Q: The target is catechol 2,3-dioxygenase from Nitrosomonas: MVQVFGINHVALDVNDLEKAIAFYTDILGVQVMKRKGKNAMLDLNGRFDFLALFEDPSINPNVPKDGHWGVVVDNLEEVRERAAKWGVTFYPEFECDFRDPFGYRVQIIRKADISKQSMPDDSDNI

The starting nanobody, numbered sequentially like the target, is: EVQLVESGGGVVQPGGSLRLSCAASGFTISDYDMSWVRQAPGKGPEWVSWILHLTSFAFYADSVKGRFTISRDNSKNTLYLQMNSLRPEDTALYYCARDSGGVDDNKYDYSSQGTLVTVSS

The predicted pose of the binder on its target:
Amino acid sequence: MVQVFGINHVALDVNDLEKAIAFYTDILGVQVMKRKGKNAMLDLNGRFDFLALFEDPSINPNVPKDGHWGVVVDNLEEVRERAAKWGVTFYPEFECDFRDPFGYRVQIIRKADISKQSMPDDSDNI
Amino acid sequence: EVQLVESGGGVVQPGGSLRLSCAASGFTISDYDMSWVRQAPGKGPEWVSWILHLTSFAFYADSVKGRFTISRDNSKNTLYLQMNSLRPEDTALYYCARDSGGVDDNKYDYSSQGTLVTVSS
Repeated sequence: MVQVFGINHVALDVNDLEKAIAFYTDILGVQVMKRKGKNAMLDLNGRFDFLALFEDPSINPNVPKDGHWGVVVDNLEEVRERAAKWGVTFYPEFECDFRDPFGYRVQIIRKADISKQSMPDDSDNI
Repeated sequence: EVQLVESGGGVVQPGGSLRLSCAASGFTISDYDMSWVRQAPGKGPEWVSWILHLTSFAFYADSVKGRFTISRDNSKNTLYLQMNSLRPEDTALYYCARDSGGVDDNKYDYSSQGTLVTVSS
């Protein structure tokens, strides 16, 4: 029997680590948990969910990358406003779905739009 | 008492392989970020590889990426560095270190004494 406890991390290769840290700490209000060399880990929610950022200057940020990832936040509107100040390209299909400055597609989902009250007894976190 | 004891160094020809071991006592290795560091003759310390305890994600210096692999065996409380495709420029004193838990990448609170790796024809 296998039990999944969640997503431990999402890892992005970026051409400019300092810009990536600045972007994601600004728009999500999260902090750097650890930095070493050309690598950083951002703590998403104080548990074991992280955004890993790896610097590779050969990455072309203007080439769209396939796939997308998403995060649930309490204040989607503020994330959207902050991302807009960075000049990201929004997708019209969703309220806050954009291409980050490094070419990755990110979807922001409002916590209030997701019902966790319909889920019984989920106590095996951590 | 925290101790880190490394082994596995030696002389190897270019293109060869070595596996370094670092046995930990006095703490549980899976509770800490761990690193391999090397110091070539006449040079300062160079971070080689790093493994995070929270993610088990492994990181490498550009100079060794694709050739070296960091791993750990929690049942033996031991950290490893598998070094393949060795080059003369990999010649250095190699030691393992326990990260002190801060955000900065320049802090460790314990290290081993080091094992010499010499890559020469």

A: The structures, and every verdict on whether a change helps, harms or maintains binding, are computed rather than measured.

Q: What do Thr55Ser and Asn106Asp do in the binder?

A: The modelled interface holds about level, so the start remains the running best. Thr55 rests against target Phe50, whereas serine, a methyl group smaller, only grazes it and target Asn8. Position 106 makes no lasting contact either way.

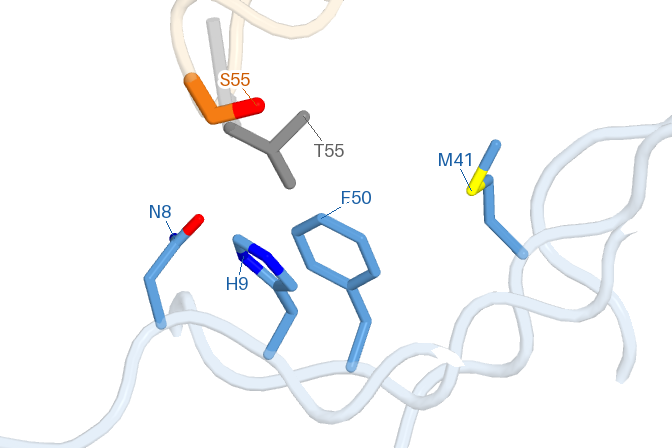
Thr55Ser near target Asn8, His9, Met41 and Phe50, with the old side chain gray, the new one orange and target residues blue. Here and below, any dashes link polar atoms that lie close in one sampled model; some don't hold up in repeat predictions, and the text doesn't count them.

Q: What about Phe57Asn with Phe59Asn?

A: The pair is predicted to weaken binding. Both rings lie against target Phe54, with Phe57 also meeting target His9 and Phe59 target Asn39. The variant cannot be placed reliably, but small polar amides probably cover this partly aromatic surface poorly.

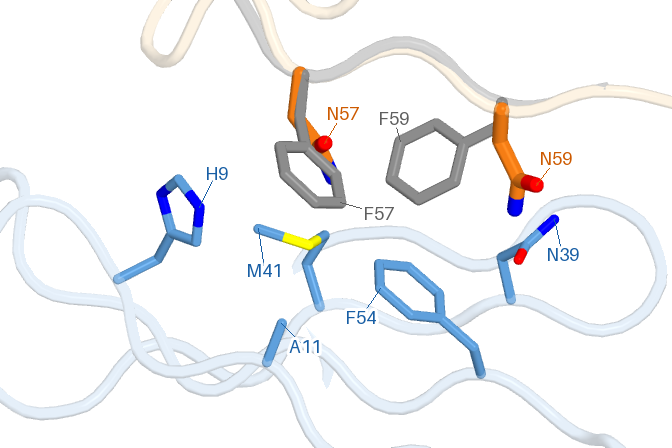
Phe57Asn and Phe59Asn laid onto the earlier pose, near target His9, Asn39 and Phe54.

Q: And Val103Asp with Asp104Trp?

A: This design comes out behind in the prediction. Val103 touches target Met33 and forms a backbone hydrogen bond with target Arg35, which Asp104 skims. The new arrangement is uncertain, though a charge beside methionine may be unwelcome.

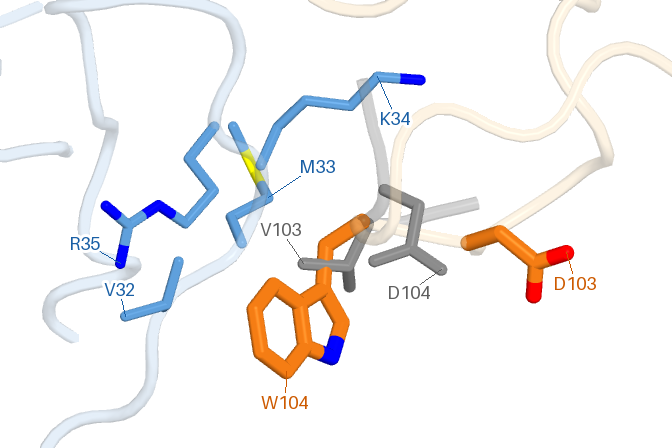
Val103Asp and Asp104Trp beside target Val32, Met33, Lys34 and Arg35.

Q: How do Leu52Tyr and Lys107Glu fare?

A: The modelled interface improves greatly, making this the running best. Leu52 contacts target Lys34 and Met41; tyrosine instead spans target Met33 and Met41, and flexible methionines generally fit well around aromatic rings. Binder Trp50 also gains target Met41, and Phe57 takes over from Thr55 against target Phe50. Neither residue at 107 engages the target steadily.

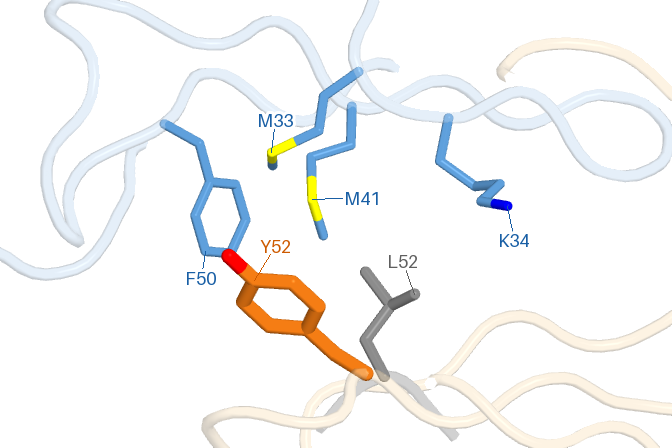
Leu52Tyr among target Met33, Lys34, Met41 and Phe50.

Q: From there, what happens with Tyr52Leu, Phe59Leu, Ser100Thr and Asp104Lys?

A: Predicted binding weakens sharply. Position 52 trades target Met33 for Phe50, and position 59 loses target Ala40 and Met41, suggesting that leucines cannot fill in for the rings. Reversing the charge at 104 removes a salt bridge to target Arg35. Position 100 stays out of steady contact.

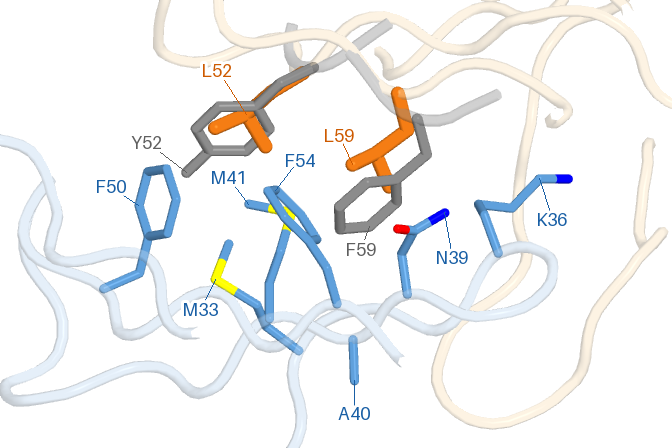
Phe59Leu and Tyr52Leu with target Met33, Ala40, Met41 and Phe50.

Q: What comes of Phe59Tyr with Asp99Phe?

A: The design falls far behind in the prediction, with no dependable placement. In the running best, Phe59 nestles among target Lys36, Asn39, Ala40, Met41 and Phe54, while Asp99 forms salt bridges with target Lys34 and Lys36. Phenylalanine cannot supply that charge, although either substitution could be responsible.

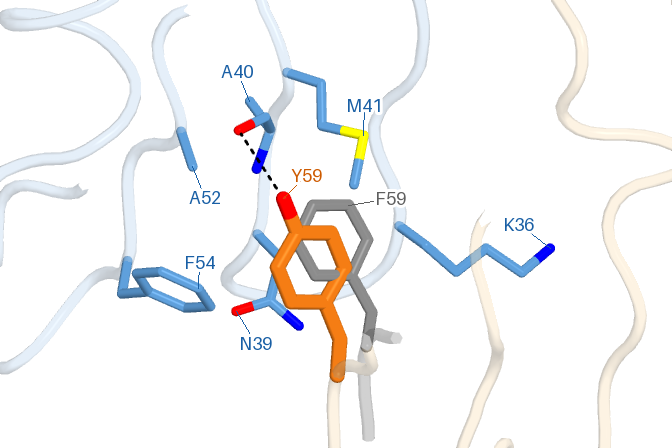
Phe59Tyr near target Lys36, Asn39, Met41 and Phe54.

Q: And Phe59Tyr with Asp105His?

A: This pair is expected to weaken binding greatly, and its geometry is unresolved. Asp105 only brushes target Lys36, so suspicion falls on the added hydroxyl at 59, but losing a negative charge near lysine could also matter.

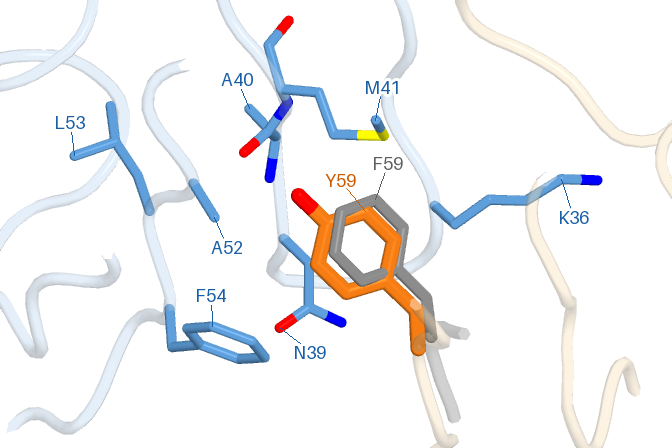
Phe59Tyr with target Asn39, Ala40, Leu53 and Phe54.

Q: What about Asp33Glu, Phe57Thr, Val103Gln and Asp104Tyr?

A: The modelled interface deteriorates badly, leaving the new contacts unknown. Threonine probably cannot match Phe57's reach across target His9, Met41, Phe50, Ala52 and Phe54. Glutamine makes position 103 polar where valine meets target Val32 and Met33, and Tyr104 cannot keep the salt bridge to target Arg35. Binder Asp33 has only a glancing contact to lose.

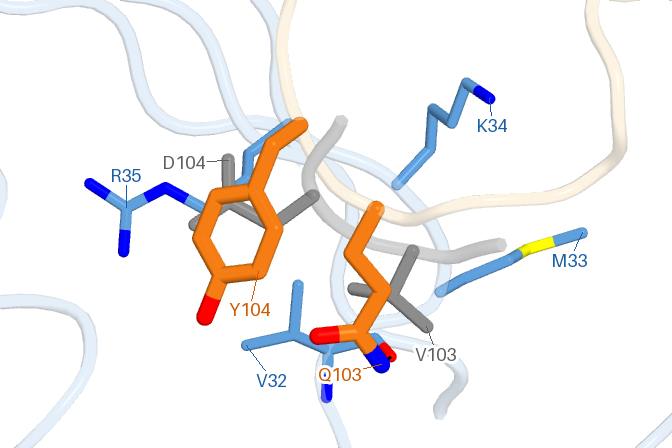
Val103Gln and Asp104Tyr alongside target Val32, Met33, Lys34 and Arg35.

Q: What do Ser56Gly and Glu107Lys do?

A: Predicted binding is essentially unchanged, and the running best stays. Neither position holds a contact before or after. Since restoring Lys107 shows no cost here, Tyr52 probably accounts for the earlier gain.

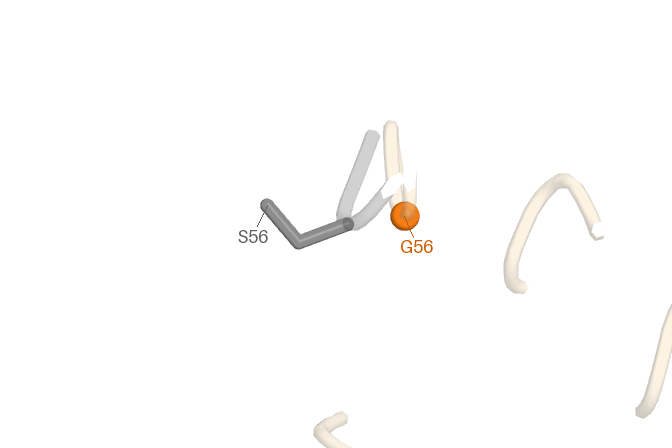
Ser56Gly, with no target residue close enough to draw.

Q: How about Ser35Ile, Phe57Leu, Asp105Phe and Tyr108His?

A: They come out far behind in the prediction, without a trustworthy bound structure. The substitutions remove the Phe57 ring and the tyrosine that hydrogen-bonds to target Lys36. Ser35 and Asp105 both sit at the edge of that lysine, where bulky hydrophobic replacements may fit poorly.

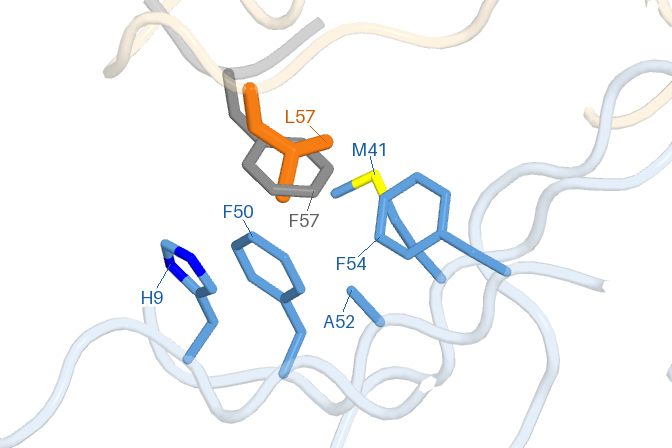
Phe57Leu against target His9, Met41, Phe50, Ala52 and Phe54.

Q: What happens with Thr55Ser, Ser56Gly, Ser100Ile and Asn106Asp?

A: Together they are predicted to strengthen binding, and all four join the running best. Asp106 forms a salt bridge with target Lys36, where asparagine has no stable contact. Position 55 still grazes target Asn8, and 56 and 100 remain unengaged. Binder Asp62 now meets target Lys38, and Gly101 gains a backbone hydrogen bond to target Lys34. The salt bridge plausibly helps, but Asn106Asp with Thr55Ser brings neither bridge nor gain in the starting nanobody, so context seems to matter.

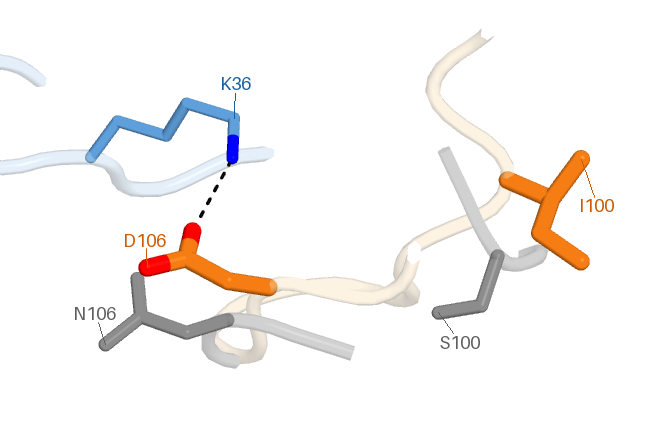
Asn106Asp and Ser100Ile with target Lys36.

Q: And Trp50Leu, Tyr52Ala, Asp99Ser and Asp106Tyr?

A: The modelled interface deteriorates severely, and no clear arrangement emerges. The design gives up two rings that lean on target Met41, plus the acids that pair with target Lys34 and Lys36. Both packing and charge pairing probably suffer.

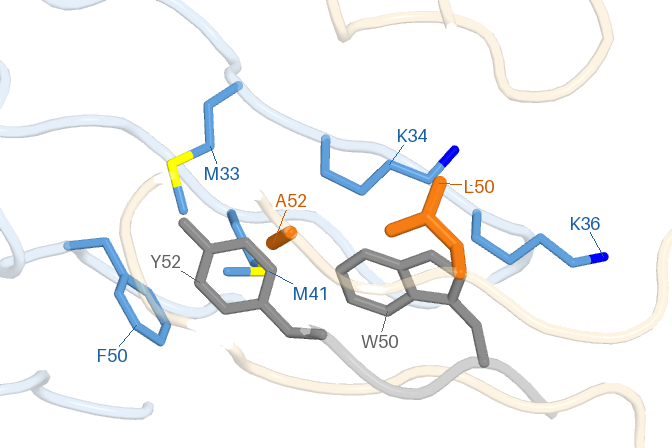
Tyr52Ala and Trp50Leu near target Met33, Lys34, Lys36 and Met41.

Q: What does Phe59Tyr do with Val103Ala?

A: The prediction puts this design far behind. Tyr59 gains a hydrogen bond to the backbone of target Ala40 and touches target Lys36, but loses target Lys34 and Met41. Ala103 keeps target Val32 while losing Met33 and the backbone bond to Arg35. The new hydrogen bond apparently cannot offset these losses.

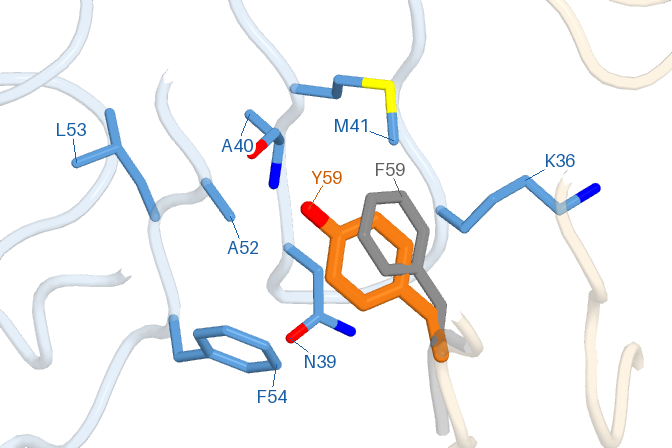
Phe59Tyr beside target Lys36, Asn39, Ala40 and Met41.

Q: How do Ala58Tyr and Asp99Thr compare?

A: They are predicted to weaken binding greatly. Position 58 skims target Phe54 with either side chain. Thr99 loses the salt bridges to target Lys34 and Lys36, which seems the likelier cause, even though binder Asp106 picks up Lys34.

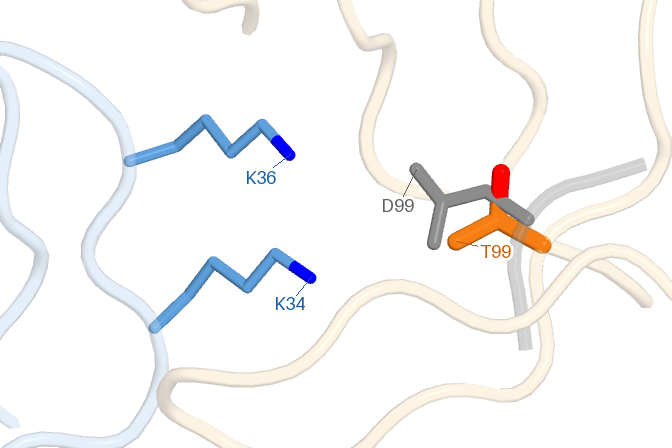
Asp99Thr with target Lys34 and Lys36.

Q: What about Tyr52Phe, Ser55Glu, Val103Ile and Asp106Ala?

A: The modelled interface deteriorates markedly. Phe52 and Ile103 both lose target Met33, and Ile103 also drops the backbone bond to target Arg35. Ala106 cannot form a salt bridge with target Lys36, and Glu55 loses a faint contact with target Asn8. Even conservative substitutions may upset the fit, though none is isolated here.

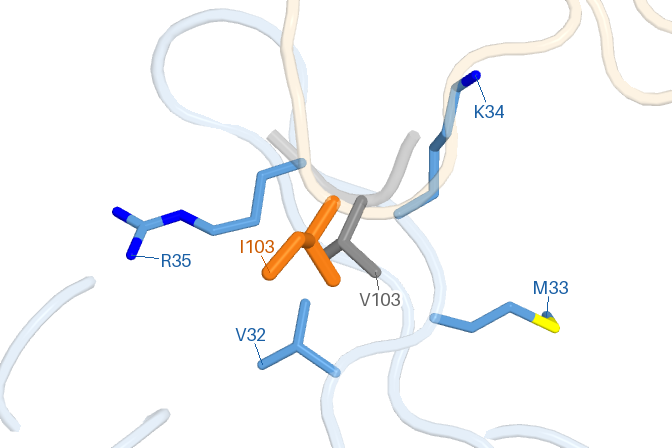
Val103Ile next to target Val32, Met33, Lys34 and Arg35.

Q: And Asp33Gly with Ile100Leu?

A: This design comes out behind in the prediction. Neither position contacts the target steadily before or after, so direct contacts do not explain it. The loop may shift, since the backbone bond to target Arg35 moves from binder Val103 to Gly102.

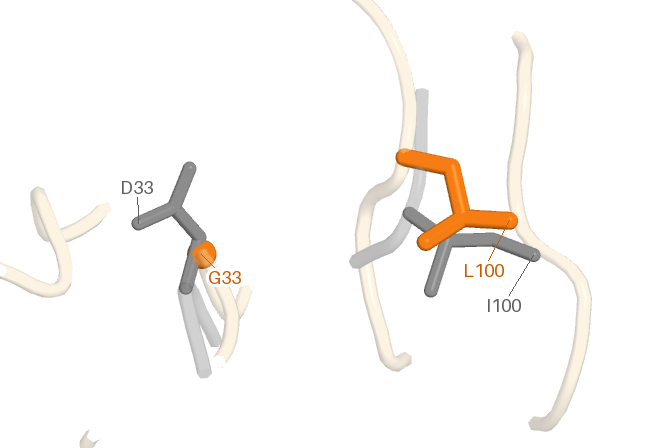
Asp33Gly and Ile100Leu, with no target residue near enough to draw.

Q: Which design is best overall?

A: The one carrying Leu52Tyr, Thr55Ser, Ser56Gly, Ser100Ile, Asn106Asp and Lys107Glu. It comes out far ahead of the start in the prediction, with moderate confidence in its interface.

Its sequence is: EVQLVESGGGVVQPGGSLRLSCAASGFTISDYDMSWVRQAPGKGPEWVSWIYHLSGFAFYADSVKGRFTISRDNSKNTLYLQMNSLRPEDTALYYCARDIGGVDDDEYDYSSQGTLVTVSS

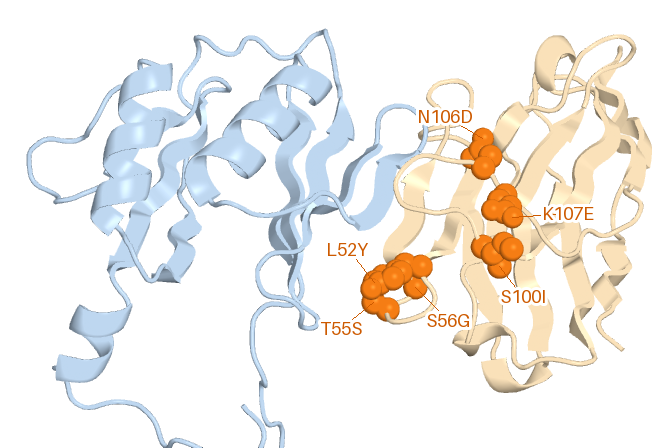
The final complex, with the target pale blue, the binder pale orange and side chains that differ from the start as orange spheres.

Q: What does this target want from a binder?

A: The predictions favor aromatic side chains over the target's strands: binder Trp50 and Tyr52 on target Met41, Tyr52 also on target Met33, and Phe57 and Phe59 around target Phe54. They favor acids facing the target's lysines, with Asp99 pairing with Lys34 and Lys36, and Asp106 with Lys36. At binder position 103 they favor valine, which meets target Val32 and Met33 while its backbone bonds to target Arg35.

Because the substitutions come in groups, individual contributions remain inferences. Still, the predictions argue against shrinking those rings, adding a hydroxyl at 59, replacing Val103 or removing the acids that face the target's lysines and arginine.